Editing an antibody Fv against a proline iminopeptidase

The target is proline iminopeptidase from the Telluria group, possibly one domain of it: MDQGITAPLRFGLSERIIQSLTEVFSRFPEVEEVLVHGSRATGGYKPHSDIDLAVIAPAMTEREFSRLWNMLDDLPILFKLDVVLFEQVTRPALKQNIQDKGVPLYRRADLDQPGPGEPGDPGRTGTVR

The starting Fv, numbered sequentially along each chain: VH: QVQLLESGAVLARPGTSVKISCKASGFTFNNILMHWVKQRPGQGLEWIGGNNPFRNRTMYDPKFQGRVTITADTSTSTVFMELSSLRSEDTAVYYCARRENSAFAYWGQGTLVTVSS VL: DIQMTQSPSSLSASVGDRVTITCKASQDIRNILSWYQQKPEKAPKSLIYYADRLADGVPSRFSGSGSGTDYTLTISSLQPEDFATYYCLQGYDNPWTFGGGTKVEIK

This is the structural model for those sequences.
Amino acid sequence: MDQGITAPLRFGLSERIIQSLTEVFSRFPEVEEVLVHGSRATGGYKPHSDIDLAVIAPAMTEREFSRLWNMLDDLPILFKLDVVLFEQVTRPALKQNIQDKGVPLYRRADLDQPGPGEPGDPGRTGTVR
Amino acid sequence: QVQLLESGAVLARPGTSVKISCKASGFTFNNILMHWVKQRPGQGLEWIGGNNPFRNRTMYDPKFQGRVTITADTSTSTVFMELSSLRSEDTAVYYCARRENSAFAYWGQGTLVTVSS
Amino acid sequence: DIQMTQSPSSLSASVGDRVTITCKASQDIRNILSWYQQKPEKAPKSLIYYADRLADGVPSRFSGSGSGTDYTLTISSLQPEDFATYYCLQGYDNPWTFGGGTKVEIK
């Protein structure tokens, strides 16, 4: 049966799910970066694990963050999202974990930089068929 | 196939209450994000409120404050709207709608509520 | 509350015409706007979400555009089944508010 995925999934999530998430984030200019943390960042996840997200948005108000989370709640996905505004995280262990283990899911286009040795690689879409 | 099936038409007197239902089928539930929309005869659409049972949150338009209660039964995939202290201007079709991508992707067939003395 | 001003309230057009309907929000709604089509005695049908995303099964002659406070629904070549009332909805801030509607009639 030749229906397997030949490219690794980012965070154990389909590209459709990642695109859905990043489309929401791109509509809020206050969002500078979003990190995956928790088990999907470290690779210890199960198929039904939550998606733990840390939003880096120093200029985002609490009201705007609430609107962002409402928009994420509207997504037609099966996963539970756990979303924190990084600048509002007060627990030191959580903040340290996000800083140490967080993996970028989204970065605002004006802040994005090419990775080492990969200027403009078309294959960076991650799909090999 | 996603379907939203609403309860039947209701005739009610002023000052009484009505409770109508919306049963969802044909999609996977990680939550039941169901909202209610009012349309008076010959008029436009008006949002009433909606619920998100995963976050135990219900939102209402202030114009309906104190008269509308929206509840859900996730075991039966059913959302309810109860409207109390009925007035003649409450005569309308009431739609339930499933919220996806910050829009109403699926709609029930509408429930006509008629309030007359 | 965010007021949605939809114009025109009605228009007459012929099959094949390009039809443009506008919605203006009283404040920036960050493209969290959707468009609906409603025929008499029927439930509304979703056309556009996120201002410019076509809903599943909607013909490509429908398109949405705009940003900030100003949004547009365009029907590139009006078909007989497109005679209906059209509504915009902002889903950015509670309460969610619809525009007043635009009735598109056959000329």
């Amino acid at each position: 049966m030749d229906q397997g995925i030949t490219a690794p999934l980012r965070f154990g999530l389909s590209e459709r799910i990642i695109q859905s998430l990043t489309e929401v984030f791109s509509r809020f200019p206050e969002v500078e970066e979003v990190l995956v943390h928790g088990s999907r960042a470290t690779g210890g996840y199960k198929p039904h694990s939550d998606i733990d997200l840390a939003v880096i948005a120093p200029a985002m108000t609490e009201r705007e963050f609430s609107r962002l989370w409402n928009m994420l709640d509207d997504l037609p996905i099966l996963f539970k999202l756990d979303v924190v505004l990084f600048e509002q995280v007060t627990r030191p262990a959580l903040k340290q974990n996000i800083q140490d283990k967080g993996v970028p899911l989204y970065r605002r286009a004006d802040l994005d930089q090419p990775g080492p040795g990969e200027p403009g690689d078309p294959g960076r879409t991650g799909t090999v068929r | 196939q996603v379907q939203l099936l609403e309860s039947g038409a209701v005739l009610a007197r002023p000052g009484t209450s009505v409770k109508i239902s919306c049963k969802a089928s044909g999609f996977t539930f990680n939550n039941i994000l169901m909202h209610w929309v009012k349309q008076r005869p010959g008029q436009g659409l008006e949002w009433i409120g909606g619920n998100n049972p995963f976050r135990n949150r219900t939102m209402y338009d202030p114009k309906f404050q104190g008269r509308v209660t929206i509840t859900a039964d996730t075991s039966t995939s059913t959302v309810f709207m109860e409207l109390s202290s009925l007035r003649s201007e409450d005569t309308a079709v009431y739609y339930c709608a499933r919220r996806e991508n910050s829009a109403f992707a699926y709609w029930g067939q509408g429930t006509l509520v008629t309030v007359s003395s | 509350d965010i007021q949605m001003t939809q114009s025109p309230s009605s228009l007459s057009a012929s099959v094949g015409d390009r039809v443009t309907i506008t919605c203006k929000a009283s404040q920036d709604i960050r493209n969290i706007l959707s468009w609906y089509q409603q025929k008499p005695e029927k439930a509304p049908k979703s056309l556009i979400y996120y201002a410019d995303r076509l809903a599943d099964g909607v013909p490509s002659r429908f398109s949405g555009s705009g940003s900030g406070t100003d949004y547009t629904l365009t029907i590139s070549s009006l078909q007989p089944e497109d005679f209906a009332t059209y509504y915009c909805l902002q889903g950015y801030d509670n309460p969610w508010t619809f525009g007043g509607g635009t009735k598109v009639e056959i000329k």

All structures and binding effects here are computed, and none has been measured.

Step 1 is heavy-chain E100Y, and the modelled interface deteriorates sharply. E100, in CDR-H3, rests against target P76, while the tyrosine variant cannot be placed reliably. The ring may be too bulky, though that one contact explains little. The starting design remains the current lead.

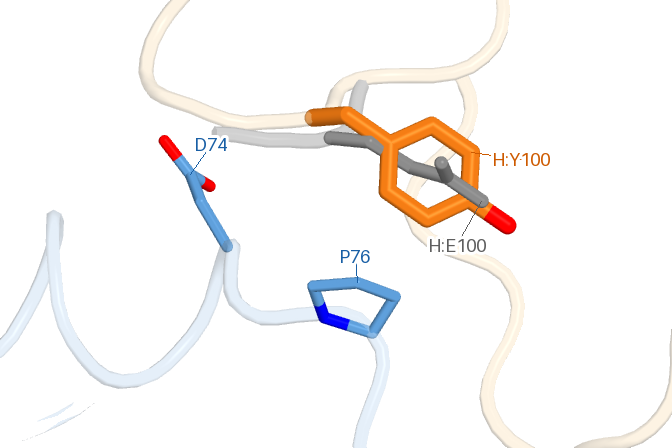
Heavy-chain E100Y near target D74 and P76, with the old side chain gray, the new one orange and target residues blue. Only one of the repeated predictions is pictured each time, with dashes for its possible hydrogen bonds; a bond that most other predictions lack is treated as absent in the text.

Step 2, heavy-chain R55M + R99S with light-chain Y50I + W96R, is predicted to boost binding. In CDR-H2, M55 gives up arginine's salt bridge to target D73 but lies against W69, K80 and L81, a largely nonpolar surface suited to methionine. Target D74 trades its salt bridge with heavy-chain R99 for a hydrogen bond from S99 and a salt bridge from light-chain R96, where tryptophan only grazed it. Light-chain I50 loses most of tyrosine's contact with target R27 and M71. Credit cannot be divided, and all four edits enter the current lead.

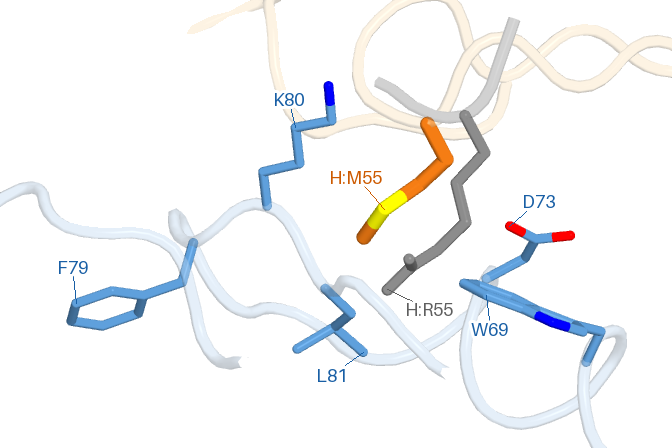
Heavy-chain R55M with target W69, D73, F79, K80 and L81, the old binder overlaid on the new pose.

Step 3 adds heavy-chain F54L and light-chain N31E, and predicted binding is improved. In CDR-L1, N31 only brushed target R27, whereas E31 forms a salt bridge with it. Heavy-chain L54 keeps contact with target F79 and K80 but lets go of L78. The new charge pair is a plausible cause, though it is not tested alone. Both edits carry forward.

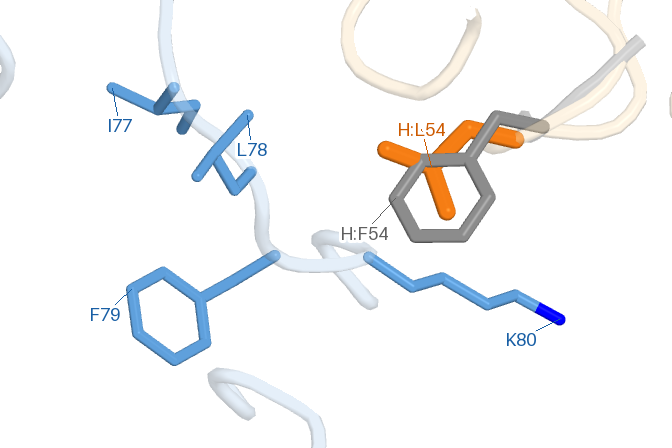
Heavy-chain F54L beside target I77, L78, F79 and K80.

Step 4, heavy-chain L54F with light-chain Q27E + D93L + N94Y, is predicted to destabilize the complex severely. No dependable pose emerges. In CDR-L3, leucine cannot replace D93's salt bridges to target R63 and R67, and tyrosine may not reproduce N94's hydrogen bond to target N70. Either could matter, as could the other edits.

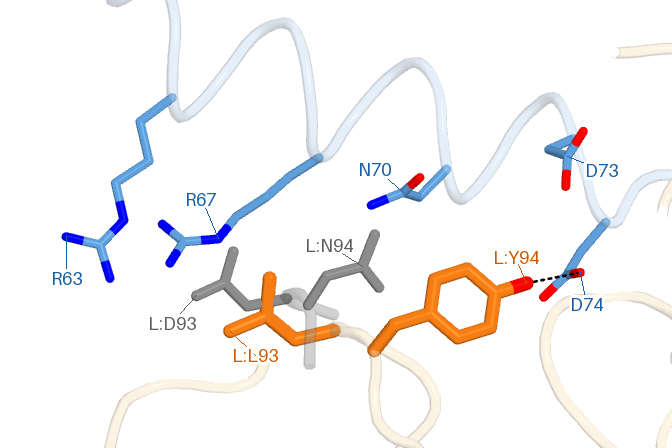
Light-chain D93L + N94Y with target R63, R67, N70, D73 and D74.

With heavy-chain L33F and light-chain Y92R + N94D + R96K in step 5, predicted binding is greatly reduced and the placement is uncertain. In the current lead, heavy-chain L33 touches target D73, while light-chain Y92 lies against target F28 and R67 and hydrogen-bonds to E64 and N70. Arginine there would put positive charge beside R67, and the shorter light-chain K96 might miss target D74.

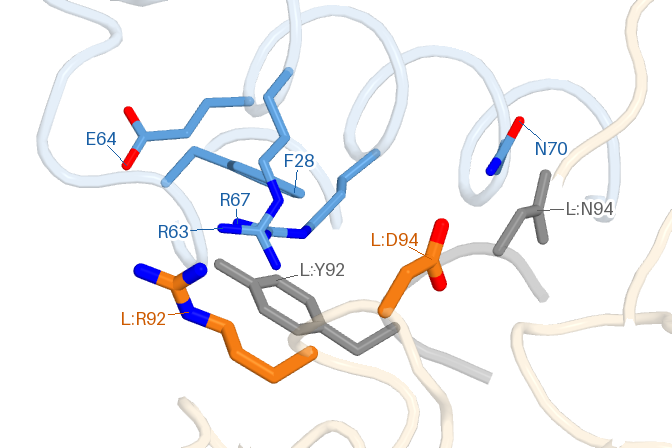
Light-chain Y92R + N94D with target F28, R63, E64, R67 and N70.

Step 6 tries light-chain Q27E + G91N + D93E + R96V, and the modelled interface deteriorates badly, leaving no trustworthy pose. E93 keeps its charge, but valine cannot supply R96's salt bridge to target D74. Asparagine may also crowd the spot where G91 skims target N70.

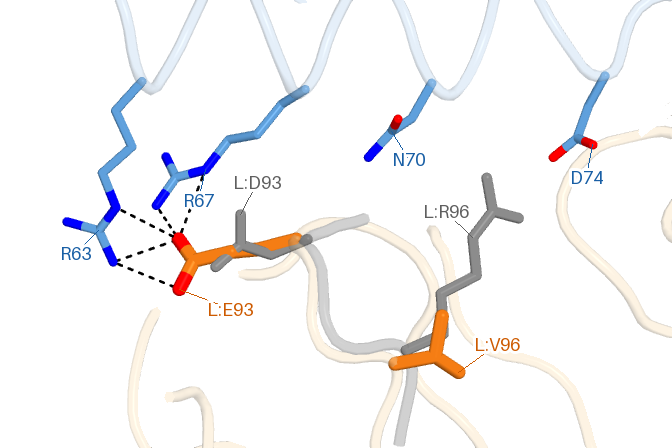
Light-chain D93E + R96V with target R63, R67, N70 and D74.

Step 7, heavy-chain S99K + S102K, is predicted to diminish binding greatly. Lysines near target D74 sound attractive, but K99 hardly reaches it, losing serine's hydrogen bond, and K102 finds no steady partner. The binder shifts, breaking the backbone hydrogen bond between heavy-chain N101 and target D74. Fit seems to matter more here than added charge.

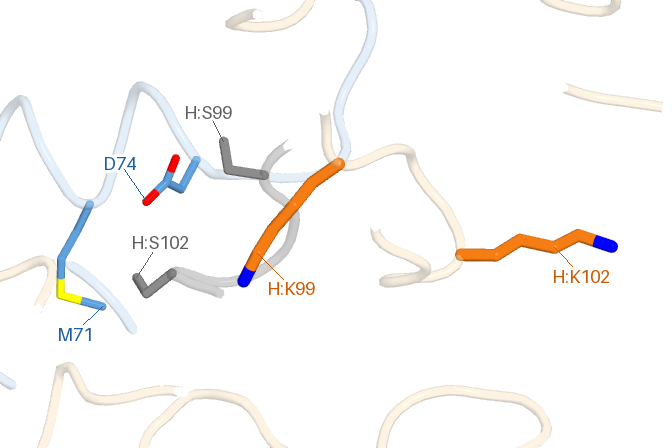
Heavy-chain S99K + S102K near target M71 and D74.

In step 8, heavy-chain M55R + S99R with light-chain R30K + R96W, predicted binding is reduced. Three of these restore starting residues. In a shifted pose, heavy-chain R55 hydrogen-bonds to the target backbone at L75, I77 and F79, and R99 forms salt bridges with D73 and D74. However, light-chain K30 loses arginine's salt bridges to target E30 and E64, W96 cannot pair with D74, and heavy-chain N101's backbone bond disappears. The gains apparently do not cover the losses.

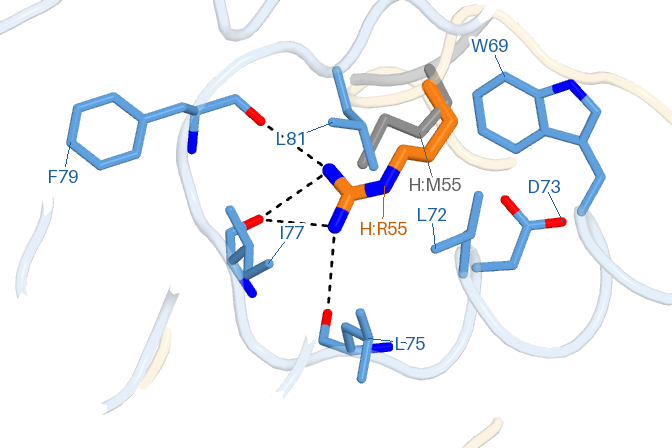
Heavy-chain M55R with target W69, L72, D73, L75, I77, F79 and L81.

Step 9 makes light-chain D93L alone, which is predicted to destabilize the complex strongly. The model finds no convincing arrangement once the acid facing target R63 and R67 is gone. Those salt bridges are probably an anchor, and this edit could account for step 4 by itself.

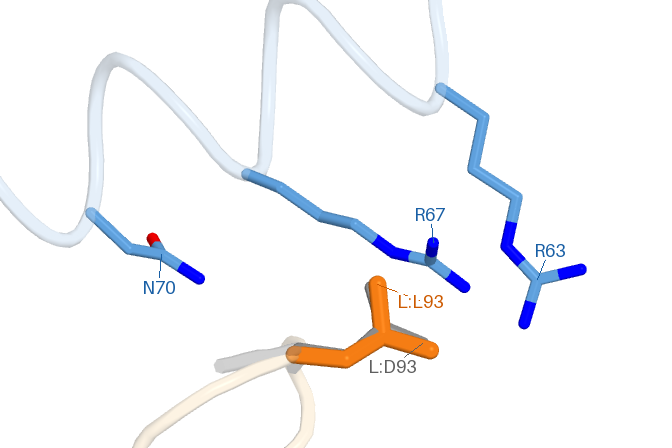
Light-chain D93L beside target R63, R67 and N70.

Step 10 is heavy-chain R57F, and predicted binding is steeply reduced, with the pose unresolved. R57 lies along target W69 and forms a salt bridge with D73. Phenylalanine could offer nonpolar contact but no charge, suggesting that this position needs both.

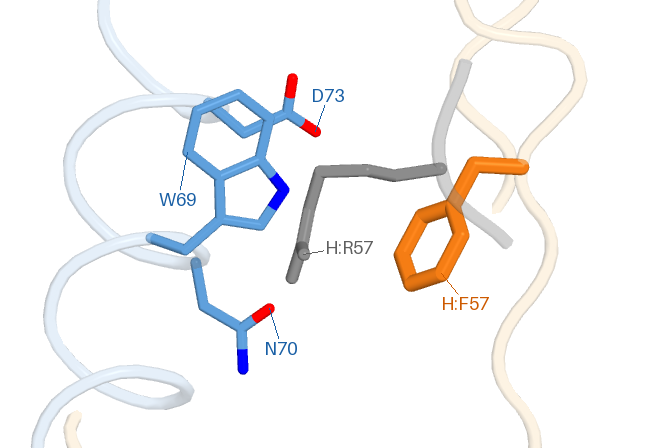
Heavy-chain R57F with target W69, N70 and D73.

For step 11, light-chain I32V, the modelled interface improves. Valine is one methylene smaller and still sits against target M71. Nearby, light-chain Q27 gains a hydrogen bond to target R67 and light-chain R30 settles against target R27, although heavy-chain N101 loses contact with target P76 and light-chain R96 packs less against N70. The trim may let CDR-L1 seat better. This becomes the current lead.

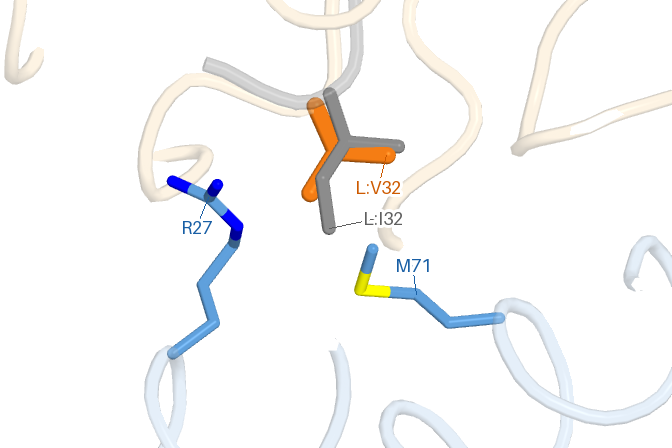
Light-chain I32V near target R27 and M71.

Step 12 combines heavy-chain R57E + S102Y with light-chain R30W + Y92S and is predicted to diminish binding drastically. No pose is credible. Heavy-chain E57 would face the like-charged target D73, light-chain W30 cannot form salt bridges with target E30 and E64, and S92 lacks the ring that covered target F28 and R67.

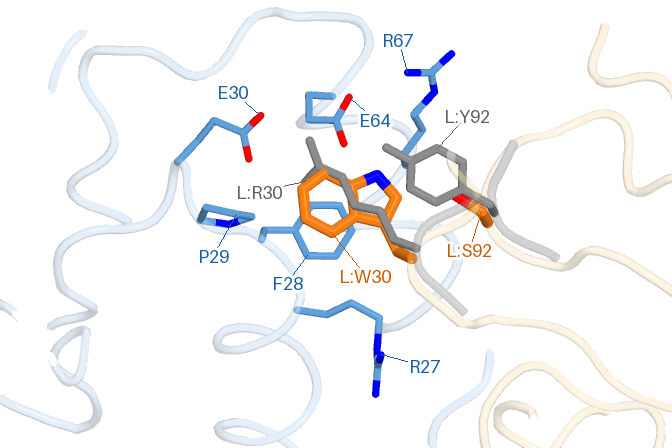
Light-chain R30W + Y92S overlaid on the earlier pose, with target R27, F28, P29, E30, E64 and R67.

Step 13 pairs heavy-chain S99R with light-chain R30F, and the modelled interface deteriorates so far that no reliable pose remains. Arginine at 99 did dock in step 8, so suspicion falls on F30, which has no charge for target E30 and E64. Still, R99 might now compete with light-chain R96 for target D74.

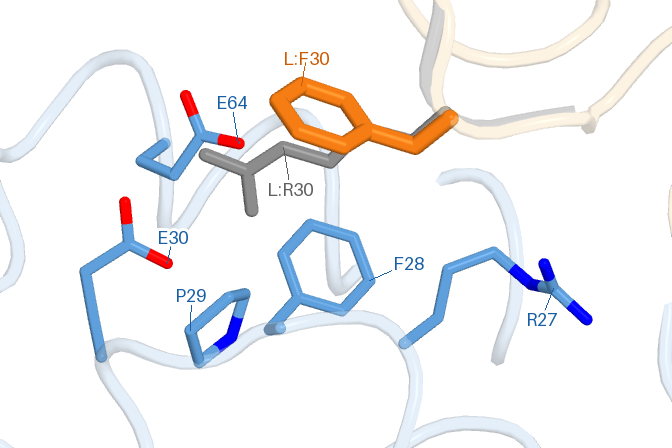
Light-chain R30F overlaid on the earlier pose, with target R27, F28, P29, E30 and E64.

In step 14, heavy-chain N52L + N101F with light-chain R53L + R96F, predicted binding is heavily reduced and docking is uncertain. These nonpolar replacements forfeit heavy-chain N52's hydrogen bond to target D73 and the salt bridges from light-chain R53 and R96 to target E23 and D74. Heavy-chain N101 bonds through its backbone, so phenylalanine's effect there is harder to judge.

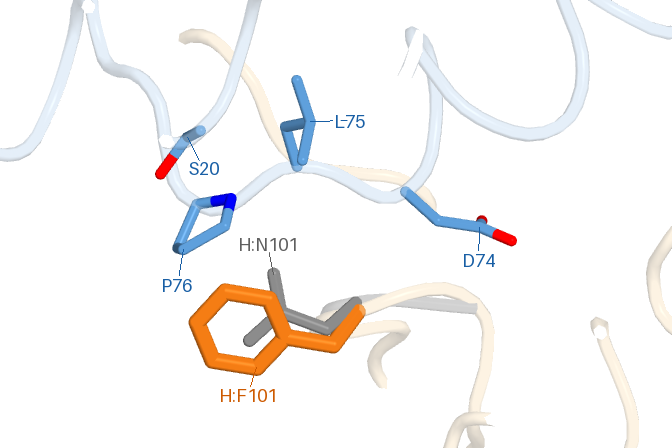
Heavy-chain N101F overlaid on the earlier pose, with target S20, D74, L75 and P76.

Step 15, heavy-chain N101I with light-chain R30A + Y92R + N94G, is predicted to destabilize the complex greatly, and the model cannot settle on a pose. Light-chain A30 and G94 lack the groups that reached target E30, E64 and N70, while R92 again risks repelling target R67. No single edit can be blamed.

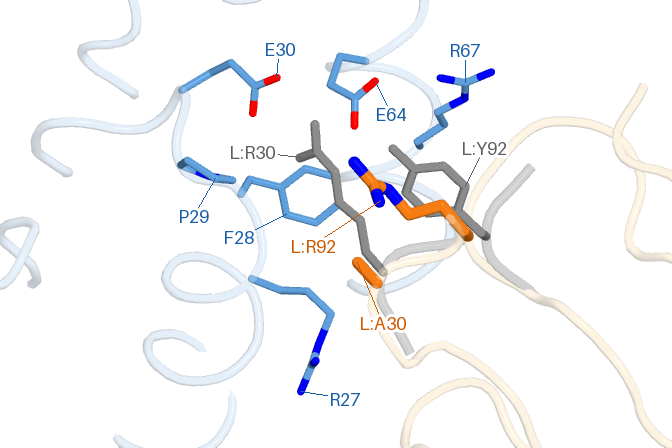
Light-chain Y92R + R30A overlaid on the earlier pose, with target R27, F28, P29, E30, E64 and R67.

With heavy-chain M55W + R57M in step 16, the modelled interface deteriorates dramatically and yields no dependable placement. Tryptophan may be too large for methionine's spot against target W69, K80 and L81. M57, like F57 earlier, cannot form the salt bridge to target D73.

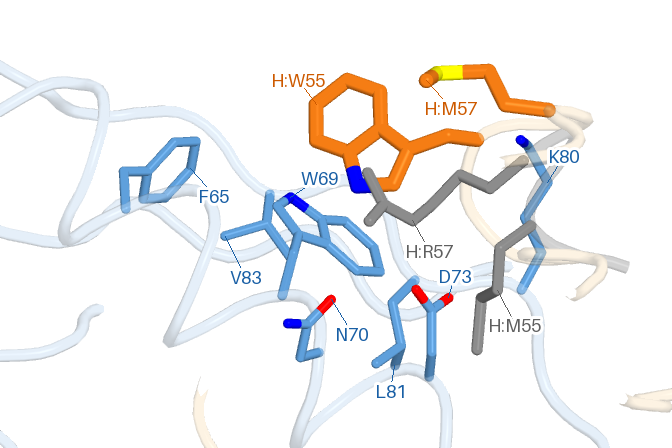
Heavy-chain M55W + R57M overlaid on the earlier pose, with target F65, W69, N70, D73, K80, L81 and V83.

The best design overall comes from step 11 and carries heavy-chain F54L + R55M + R99S and light-chain N31E + I32V + Y50I + W96R. Its interface is confidently modelled, and its predicted binding is greatly improved over the start.

Its sequence is: VH: QVQLLESGAVLARPGTSVKISCKASGFTFNNILMHWVKQRPGQGLEWIGGNNPLMNRTMYDPKFQGRVTITADTSTSTVFMELSSLRSEDTAVYYCARSENSAFAYWGQGTLVTVSS VL: DIQMTQSPSSLSASVGDRVTITCKASQDIREVLSWYQQKPEKAPKSLIYIADRLADGVPSRFSGSGSGTDYTLTISSLQPEDFATYYCLQGYDNPRTFGGGTKVEIK

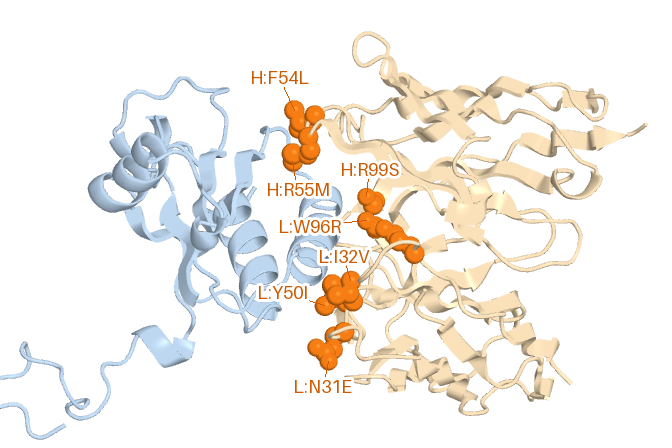
The final complex, with the target pale blue, the binder pale orange and side chains that differ from the start as orange spheres.

For this target, the predictions favor well-placed complementary charges. The clearest cases are an acid at light-chain 93 for target R63 and R67, and arginine at heavy-chain 57 for W69 and D73. Combined edits also support light-chain R30 for target E30 and E64, light-chain E31 for target R27, and light-chain R96 with a small, polar heavy-chain S99 around target D74.

They also favor moderately sized nonpolar side chains: heavy-chain L54 and M55 on the target's W69 and F79 to L81 patch, and light-chain V32 against target M71. Keep heavy-chain E100 beside target P76, the backbone bond from heavy-chain N101 to target D74, and light-chain Y92 against target F28 and R67. Avoid trading salt bridges for hydrophobic residues, adding aromatic bulk to CDR-H3, or crowding target D74 with lysines.